# Redesigning a nanobody against a Paracoccus DUF6950 protein

Target, a DUF6950 domain-containing protein from Paracoccus: MADRLGAFVEATASRPWDWATDNCTFWVADWALMRWGADFAARYRDRCRSEADAAALTAGGLVALVEPEIALPRKDAPAEGDIGVIEFRGRQVSAIWSGSHWLIRTPRGVAMVRARAIAIWGD

Starting nanobody: QVQLQESGGGSVQAGGSLTLSCAASGYKHKINLVGWFRQAPGKENEGVAAIIMRIGFTTYADSVKGRFTISRDNAKDTVYLRMNSLKPEDTAIYYCASQPRYGSRRLKFKYWGQGTQVTVSS

Here is the predicted structure of the unmutated complex.
Amino acid sequence: MADRLGAFVEATASRPWDWATDNCTFWVADWALMRWGADFAARYRDRCRSEADAAALTAGGLVALVEPEIALPRKDAPAEGDIGVIEFRGRQVSAIWSGSHWLIRTPRGVAMVRARAIAIWGD
Amino acid sequence: QVQLQESGGGSVQAGGSLTLSCAASGYKHKINLVGWFRQAPGKENEGVAAIIMRIGFTTYADSVKGRFTISRDNAKDTVYLRMNSLKPEDTAIYYCASQPRYGSRRLKFKYWGQGTQVTVSS
């Protein structure tokens, strides 16, 4: 089964934003699920229905929330399709590495950003 | 106990069509990732198609793109593989496999069906 980042972005970028289903972290978790067969967000999907729920879940930091659920090795540098948590505008945000930029899901779609990676995972 | 049951296999002439079904039961939580795999005699198991049940995102092996379509019915926890323009090289045992939403830290599909035979004759 081929994992194709471009096809994933094209298929998912226009989905409506939804804190319960289609937000920055769950978007990255869907990619990881298709690419590696493991859903690092599985235990959180039923506990988030609003911005307030997301804030409560991430109060201790997004890396602290997701790292225990990610079976992939931590890396120092990303390869295309690897996942990470970046620092963007003072927040921790889940992202996918495109080969040149971090991709993040926002309410307006998918944005390409340059940002410092706090953590990177991949195979 | 989680069970995956394939159905819809059979014999067809080249150029024909078949639709396979994979029904899931016994899950404590909704299934999330379902894939179809096939194994021809003397060949290794290969992935054919996969779908994320929650969002409907699909992927296909290059050998079946444009001919096969994976689809879902979330209410029935069932996934379908519609196979059109079948070729003799599509002859294989077809298996469905799944990862549940909960507990899916594994890098391999956890649950597998017993398989259904598809035979395409010239």

The site centers on the target's helical L33 and M34, bordered by charged R15, D30 and D39. Binder CDR2 covers this hydrophobic patch, with CDR1 and CDR3 alongside. Numbering is sequential, not by an antibody scheme.

Every structure and binding outcome here is a computed prediction, not a measurement. Each design makes replacements in the reference, the best binder so far. Replaced residues are the binder's, and the residues they contact are the target's.

## Design 1: T59Q/Q99N/L107Y

T59 packs on M34, Q99 hydrogen-bonds to the G37 backbone, and L107 grazes W36, A38 and L72. With T59Q/Q99N/L107Y, the complex is predicted to form more readily, and this becomes the reference.

Q59 keeps M34 and adds a hydrogen bond to R4, N99 both bonds to and packs on G37, and Y107 rests against W36 and L72. Longer reach at 59 and a broad ring at 107 may both help.

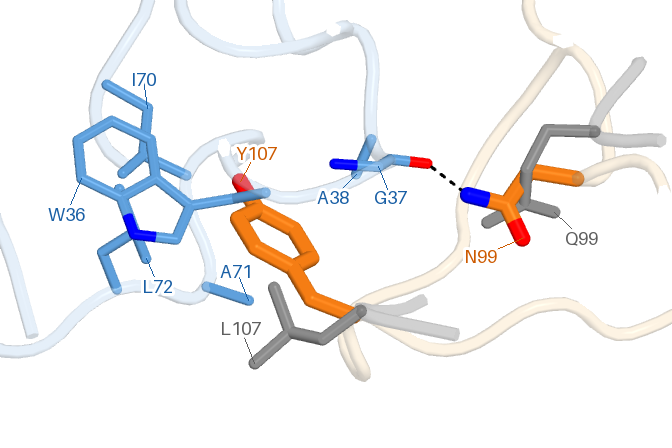
L107Y and Q99N near target W36, G37 and L72, with old side chains gray, new ones orange and target residues blue. Each close-up shows one of several predicted models, with close polar atoms joined by dashes; the text goes by what most predictions agree on, which may be fewer bonds.

## Design 2: I52F/R54H/R105S

I52 packs on D30, L33 and M34. R54 salt-bridges D30 and bonds to the T21 backbone, despite nearby R15 and R45. R105 contacts P68 and A71. Computationally, I52F/R54H/R105S is predicted to weaken binding greatly.

No reliable pose emerges. Phenylalanine may crowd the patch, and shorter, mostly neutral histidine is unlikely to preserve the salt bridge.

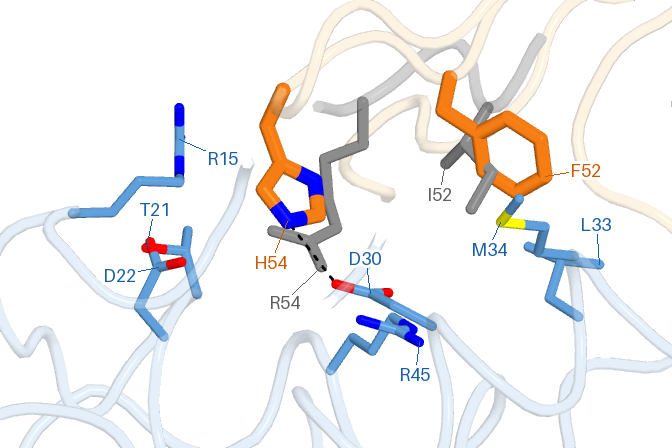
R54H and I52F near target T21, D30, L33 and M34.

## Design 3: I31N/N32A

In CDR1, I31 has no stable contact, while N32 packs on L33 and hydrogen-bonds to D39. Bearing I31N/N32A, the binder is expected to bind more strongly, and both replacements are carried forward.

N31 takes over the D39 bond and packs on R45, while A32 only brushes L33. Binder K108 also gains D3, M34 and R35. Moving the amide may let the binder settle better.

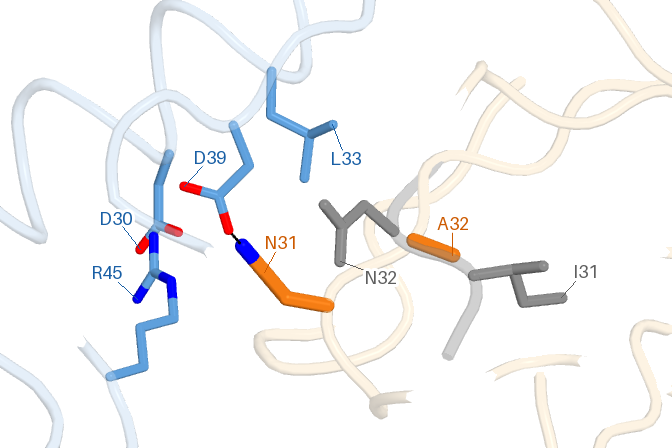
I31N and N32A near target L33, D39 and R45.

## Design 4: F57Q/T58I

F57 lies on A7, F8, A11 and M34, and T58 skims M34. The modeled complex bearing F57Q/T58I is likely looser than the reference's.

Q57 retains only F8 and M34, I58 adds nothing, and binder N31 loses its packing on R45. A polar amide may suit this nonpolar surface poorly.

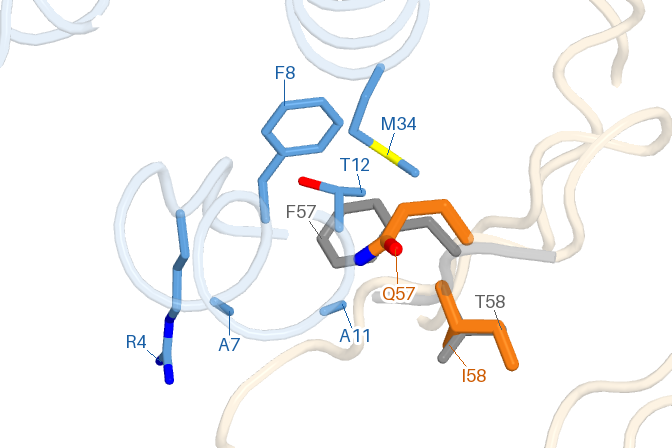
F57Q and T58I near target A7, F8, A11 and M34.

## Design 5: P100S/S104I/R106P

In CDR3, P100 grazes G37, S104 grazes A71, and R106 has no lasting partner. Predicted affinity after P100S/S104I/R106P is reduced.

P106 gains W36 and L72, but S100 holds no contact, I104 still only grazes A71, and binder K108 stops packing on R35. Relocating a proline may reshape the loop unfavorably.

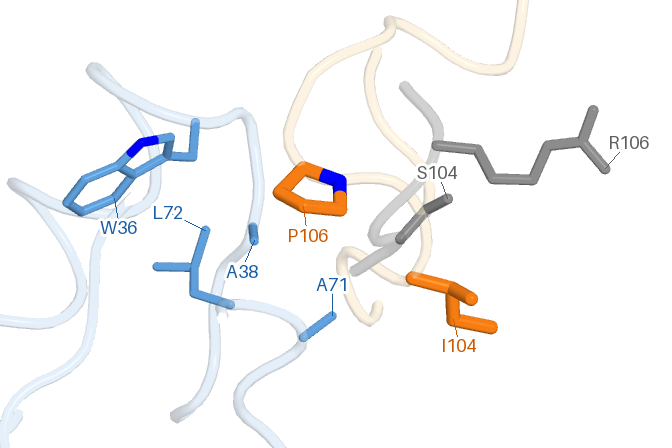
R106P and S104I near target W36, A71 and L72.

## Design 6: I55Y/F57Y/R105S

I55 packs on R15 and D30, F57 covers the surface around F8, and R105 lies against A71 and L72. Introduced into the binder, I55Y/F57Y/R105S gives a severely compromised predicted affinity.

The model finds no convincing pose. The tyrosines may overfill the CDR2 face, although R105S, shared with design 2, is equally suspect.

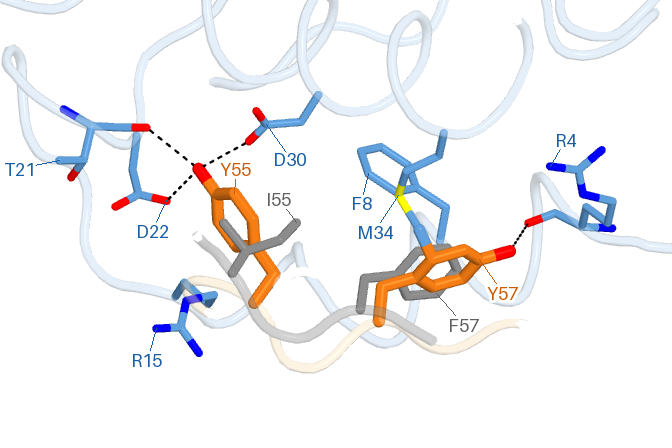
F57Y and I55Y near target F8, R15, D30 and M34.

## Design 7: I52L/Y102S/K108G

I52 rests on L33 and M34, and Y102 on A42 and R43. K108 salt-bridges D3, bonds to the M34 and R35 backbones, and packs on R35 and W36. With I52L/Y102S/K108G, the complex is predicted to form far less readily.

The pose becomes uncertain. Glycine can replace none of lysine's side-chain interactions, a plausible but unisolated cause.

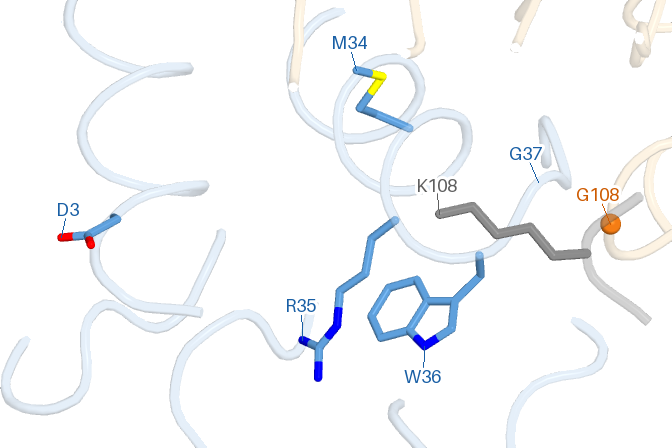
K108G near target D3, M34, R35 and W36.

## Design 8: A50G/F57P/Y102F

A50 touches M1, F57 the surface around F8, and Y102 both A42 and R43. The calculation predicts that A50G/F57P/Y102F sharply weakens binding.

No dependable placement results. Glycine loosens a backbone and proline constrains it, so either could distort CDR2.

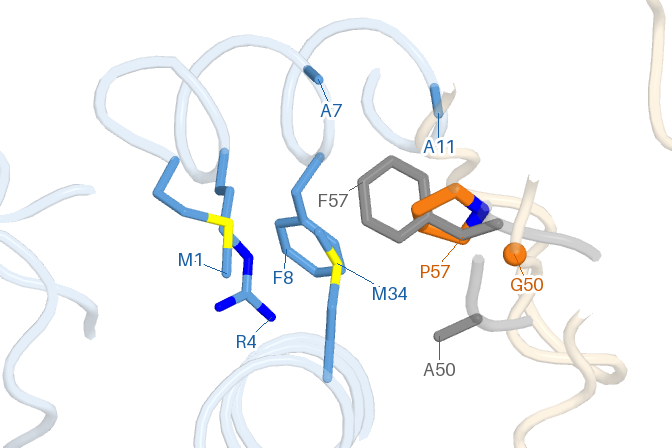
F57P and A50G near target M1, F8 and M34.

## Design 9: R54T/I55P/F57Y

R54 pairs with D30, I55 packs on R15 and D30, and F57 covers F8 and its neighbors. Bearing R54T/I55P/F57Y, the binder is expected to bind much less strongly.

Again the pose is unresolved. Threonine cannot form the salt bridge, and proline may bend the loop tip.

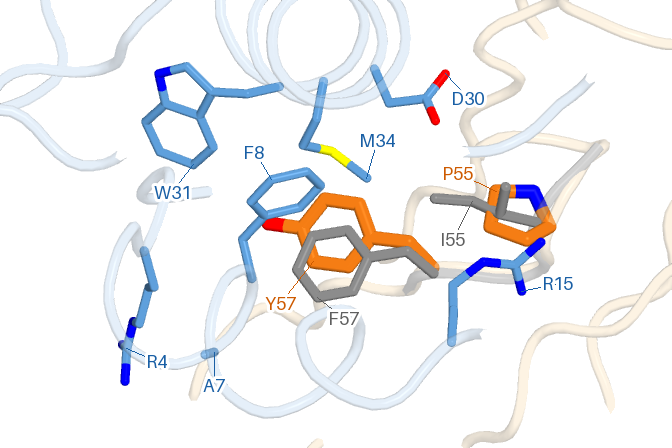
F57Y and I55P near target F8, R15, D30 and M34.

## Design 10: N99R/R101L/Y102K

N99 bonds to the G37 backbone, R101 brushes A42, and Y102 packs on A42 and R43. The modeled complex bearing N99R/R101L/Y102K is likely far looser than the reference's.

The binder shifts. R99 loses G37, L101 only grazes it, K102 moves to E69, and binder K108 loses its D3 salt bridge. Arginine may fit poorly where a compact amide meets the target backbone.

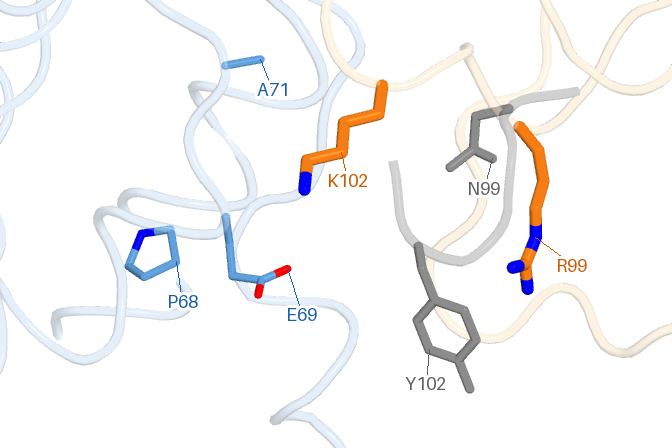
Y102K and N99R, with target P68, E69 and A71.

## Design 11: I52L/R105N

I52 packs on L33 and M34, and R105 on A71 and L72. Predicted affinity after I52L/R105N is greatly reduced.

L52 keeps its partners and adds D30, whereas N105 merely brushes W36. Binder N99, Y102 and K108 each lose an interaction. The losses cluster in CDR3, suggesting that the shorter side chain at 105 is responsible, though leucine is not cleared.

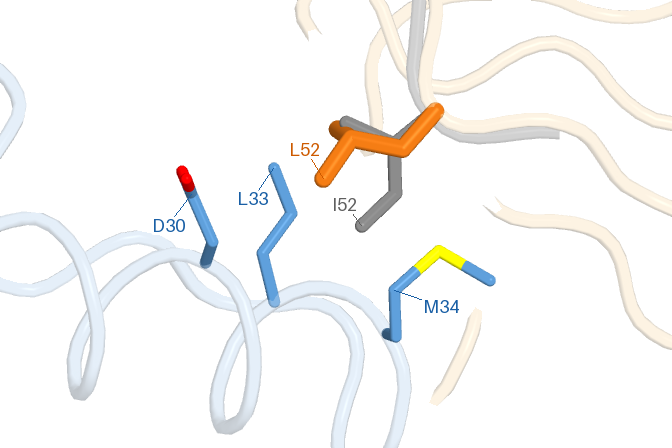
I52L near target D30, L33 and M34.

## Design 12: N31F/P100R

N31 bonds to D39 and packs on R45, while P100 skims G37. Introduced into the binder, N31F/P100R gives a lower predicted affinity.

Neither new residue holds a contact, and binder N99 stops packing on G37. Added packing by binder A32 and R54 apparently cannot compensate. Phenylalanine cannot donate the hydrogen bond to D39, and losing P100 may loosen CDR3.

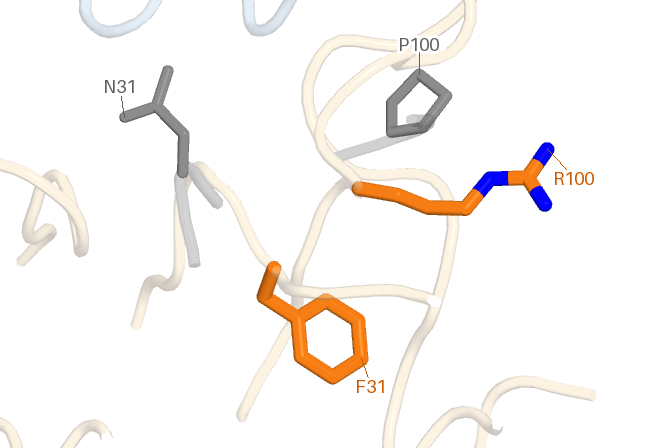
N31F and P100R, with no target residue close enough to show.

## Design 13: V34I/F57A/Y102S

Binder V34 has no stable contact, F57 packs on A7, F8, A11 and M34, and Y102 on A42 and R43. With V34I/F57A/Y102S, the complex is predicted to form more readily, making this the reference.

I34 and S102 hold no contacts, and A57 only grazes F8, A11, T12 and M34. The contacts do not explain the gain, but neither aromatic ring appears essential.

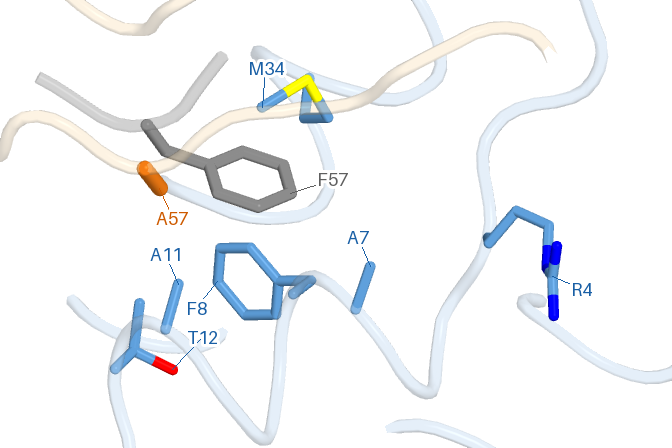
F57A near target F8, A11, T12 and M34.

## Design 14: A50I/I52V/Q59D

A50 grazes M1 and M34, and I52 packs on D30, L33 and M34. Q59 contacts M1, D3, R4 and M34 and bonds to the R4 backbone. Computationally, A50I/I52V/Q59D is predicted to weaken binding markedly.

The pose shifts, with I50 and V52 packing only on M34. D59 salt-bridges R4, but binder D62 loses its own bridge there. The new charge pair probably just displaces an existing one while packing shrinks.

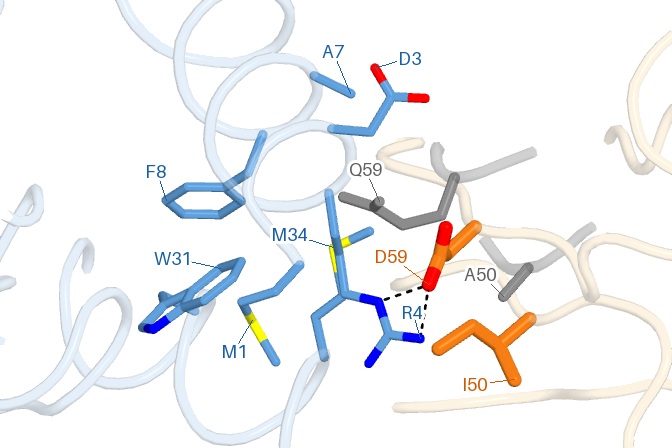
Q59D and A50I near target M1, R4 and M34.

## Design 15: T58S/Q59E/R105K

T58 skims M34, Q59 spans M1, D3, R4 and M34, and R105 bonds to the W36 backbone and packs on W36 and A38. Bearing T58S/Q59E/R105K, the binder is expected to bind far less strongly.

S58 changes little, and K105 contacts A71 instead. E59 keeps M34 and bridges R4, again at D62's expense. A neutral amide may serve better beside acidic D3, and lysine's charge alone may not replace arginine's hydrogen bonding.

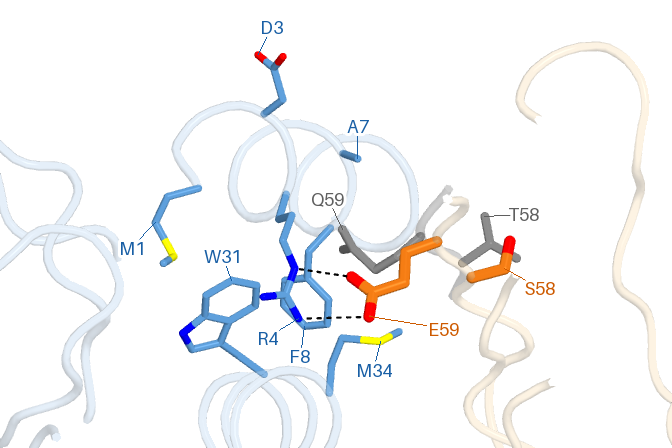
Q59E and T58S near target D3, R4 and M34.

## What the target wants

Design 13 is the best overall, predicted to bind far better than the start, with a confidently modeled interface. It carries I31N/N32A/V34I/F57A/T59Q/Q99N/Y102S/L107Y.

Final sequence: QVQLQESGGGSVQAGGSLTLSCAASGYKHKNALIGWFRQAPGKENEGVAAIIMRIGATQYADSVKGRFTISRDNAKDTVYLRMNSLKPEDTAIYYCASNPRSGSRRYKFKYWGQGTQVTVSS

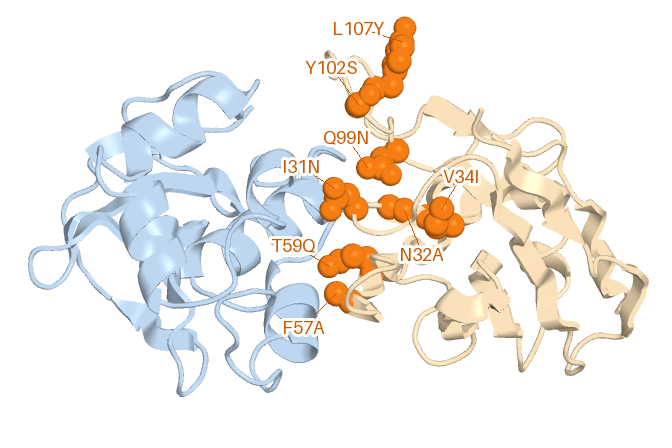
The final complex, with the target pale blue, the binder pale orange and changed side chains as orange spheres.

No replacement was tested alone, so individual preferences remain inferences. The predictions favor an aliphatic center, with binder L33 and I52 on target L33 and M34, and I55 against target R15 and D30. Around it, they favor positive binder residues facing target acids: K30 with D46, R54 with D30, and K108 with D3. Binder D62 pairs with target R4.

Neutral amides suit binder positions 31, 59 and 99, facing target D39, R4 and G37 respectively. Arginine is favored at 105, against target W36, while 57 and 102 can be small.

The predictions argue against acids at 59, bulky aromatics or proline at 55, and replacing I52, R54, P100, R105 or K108.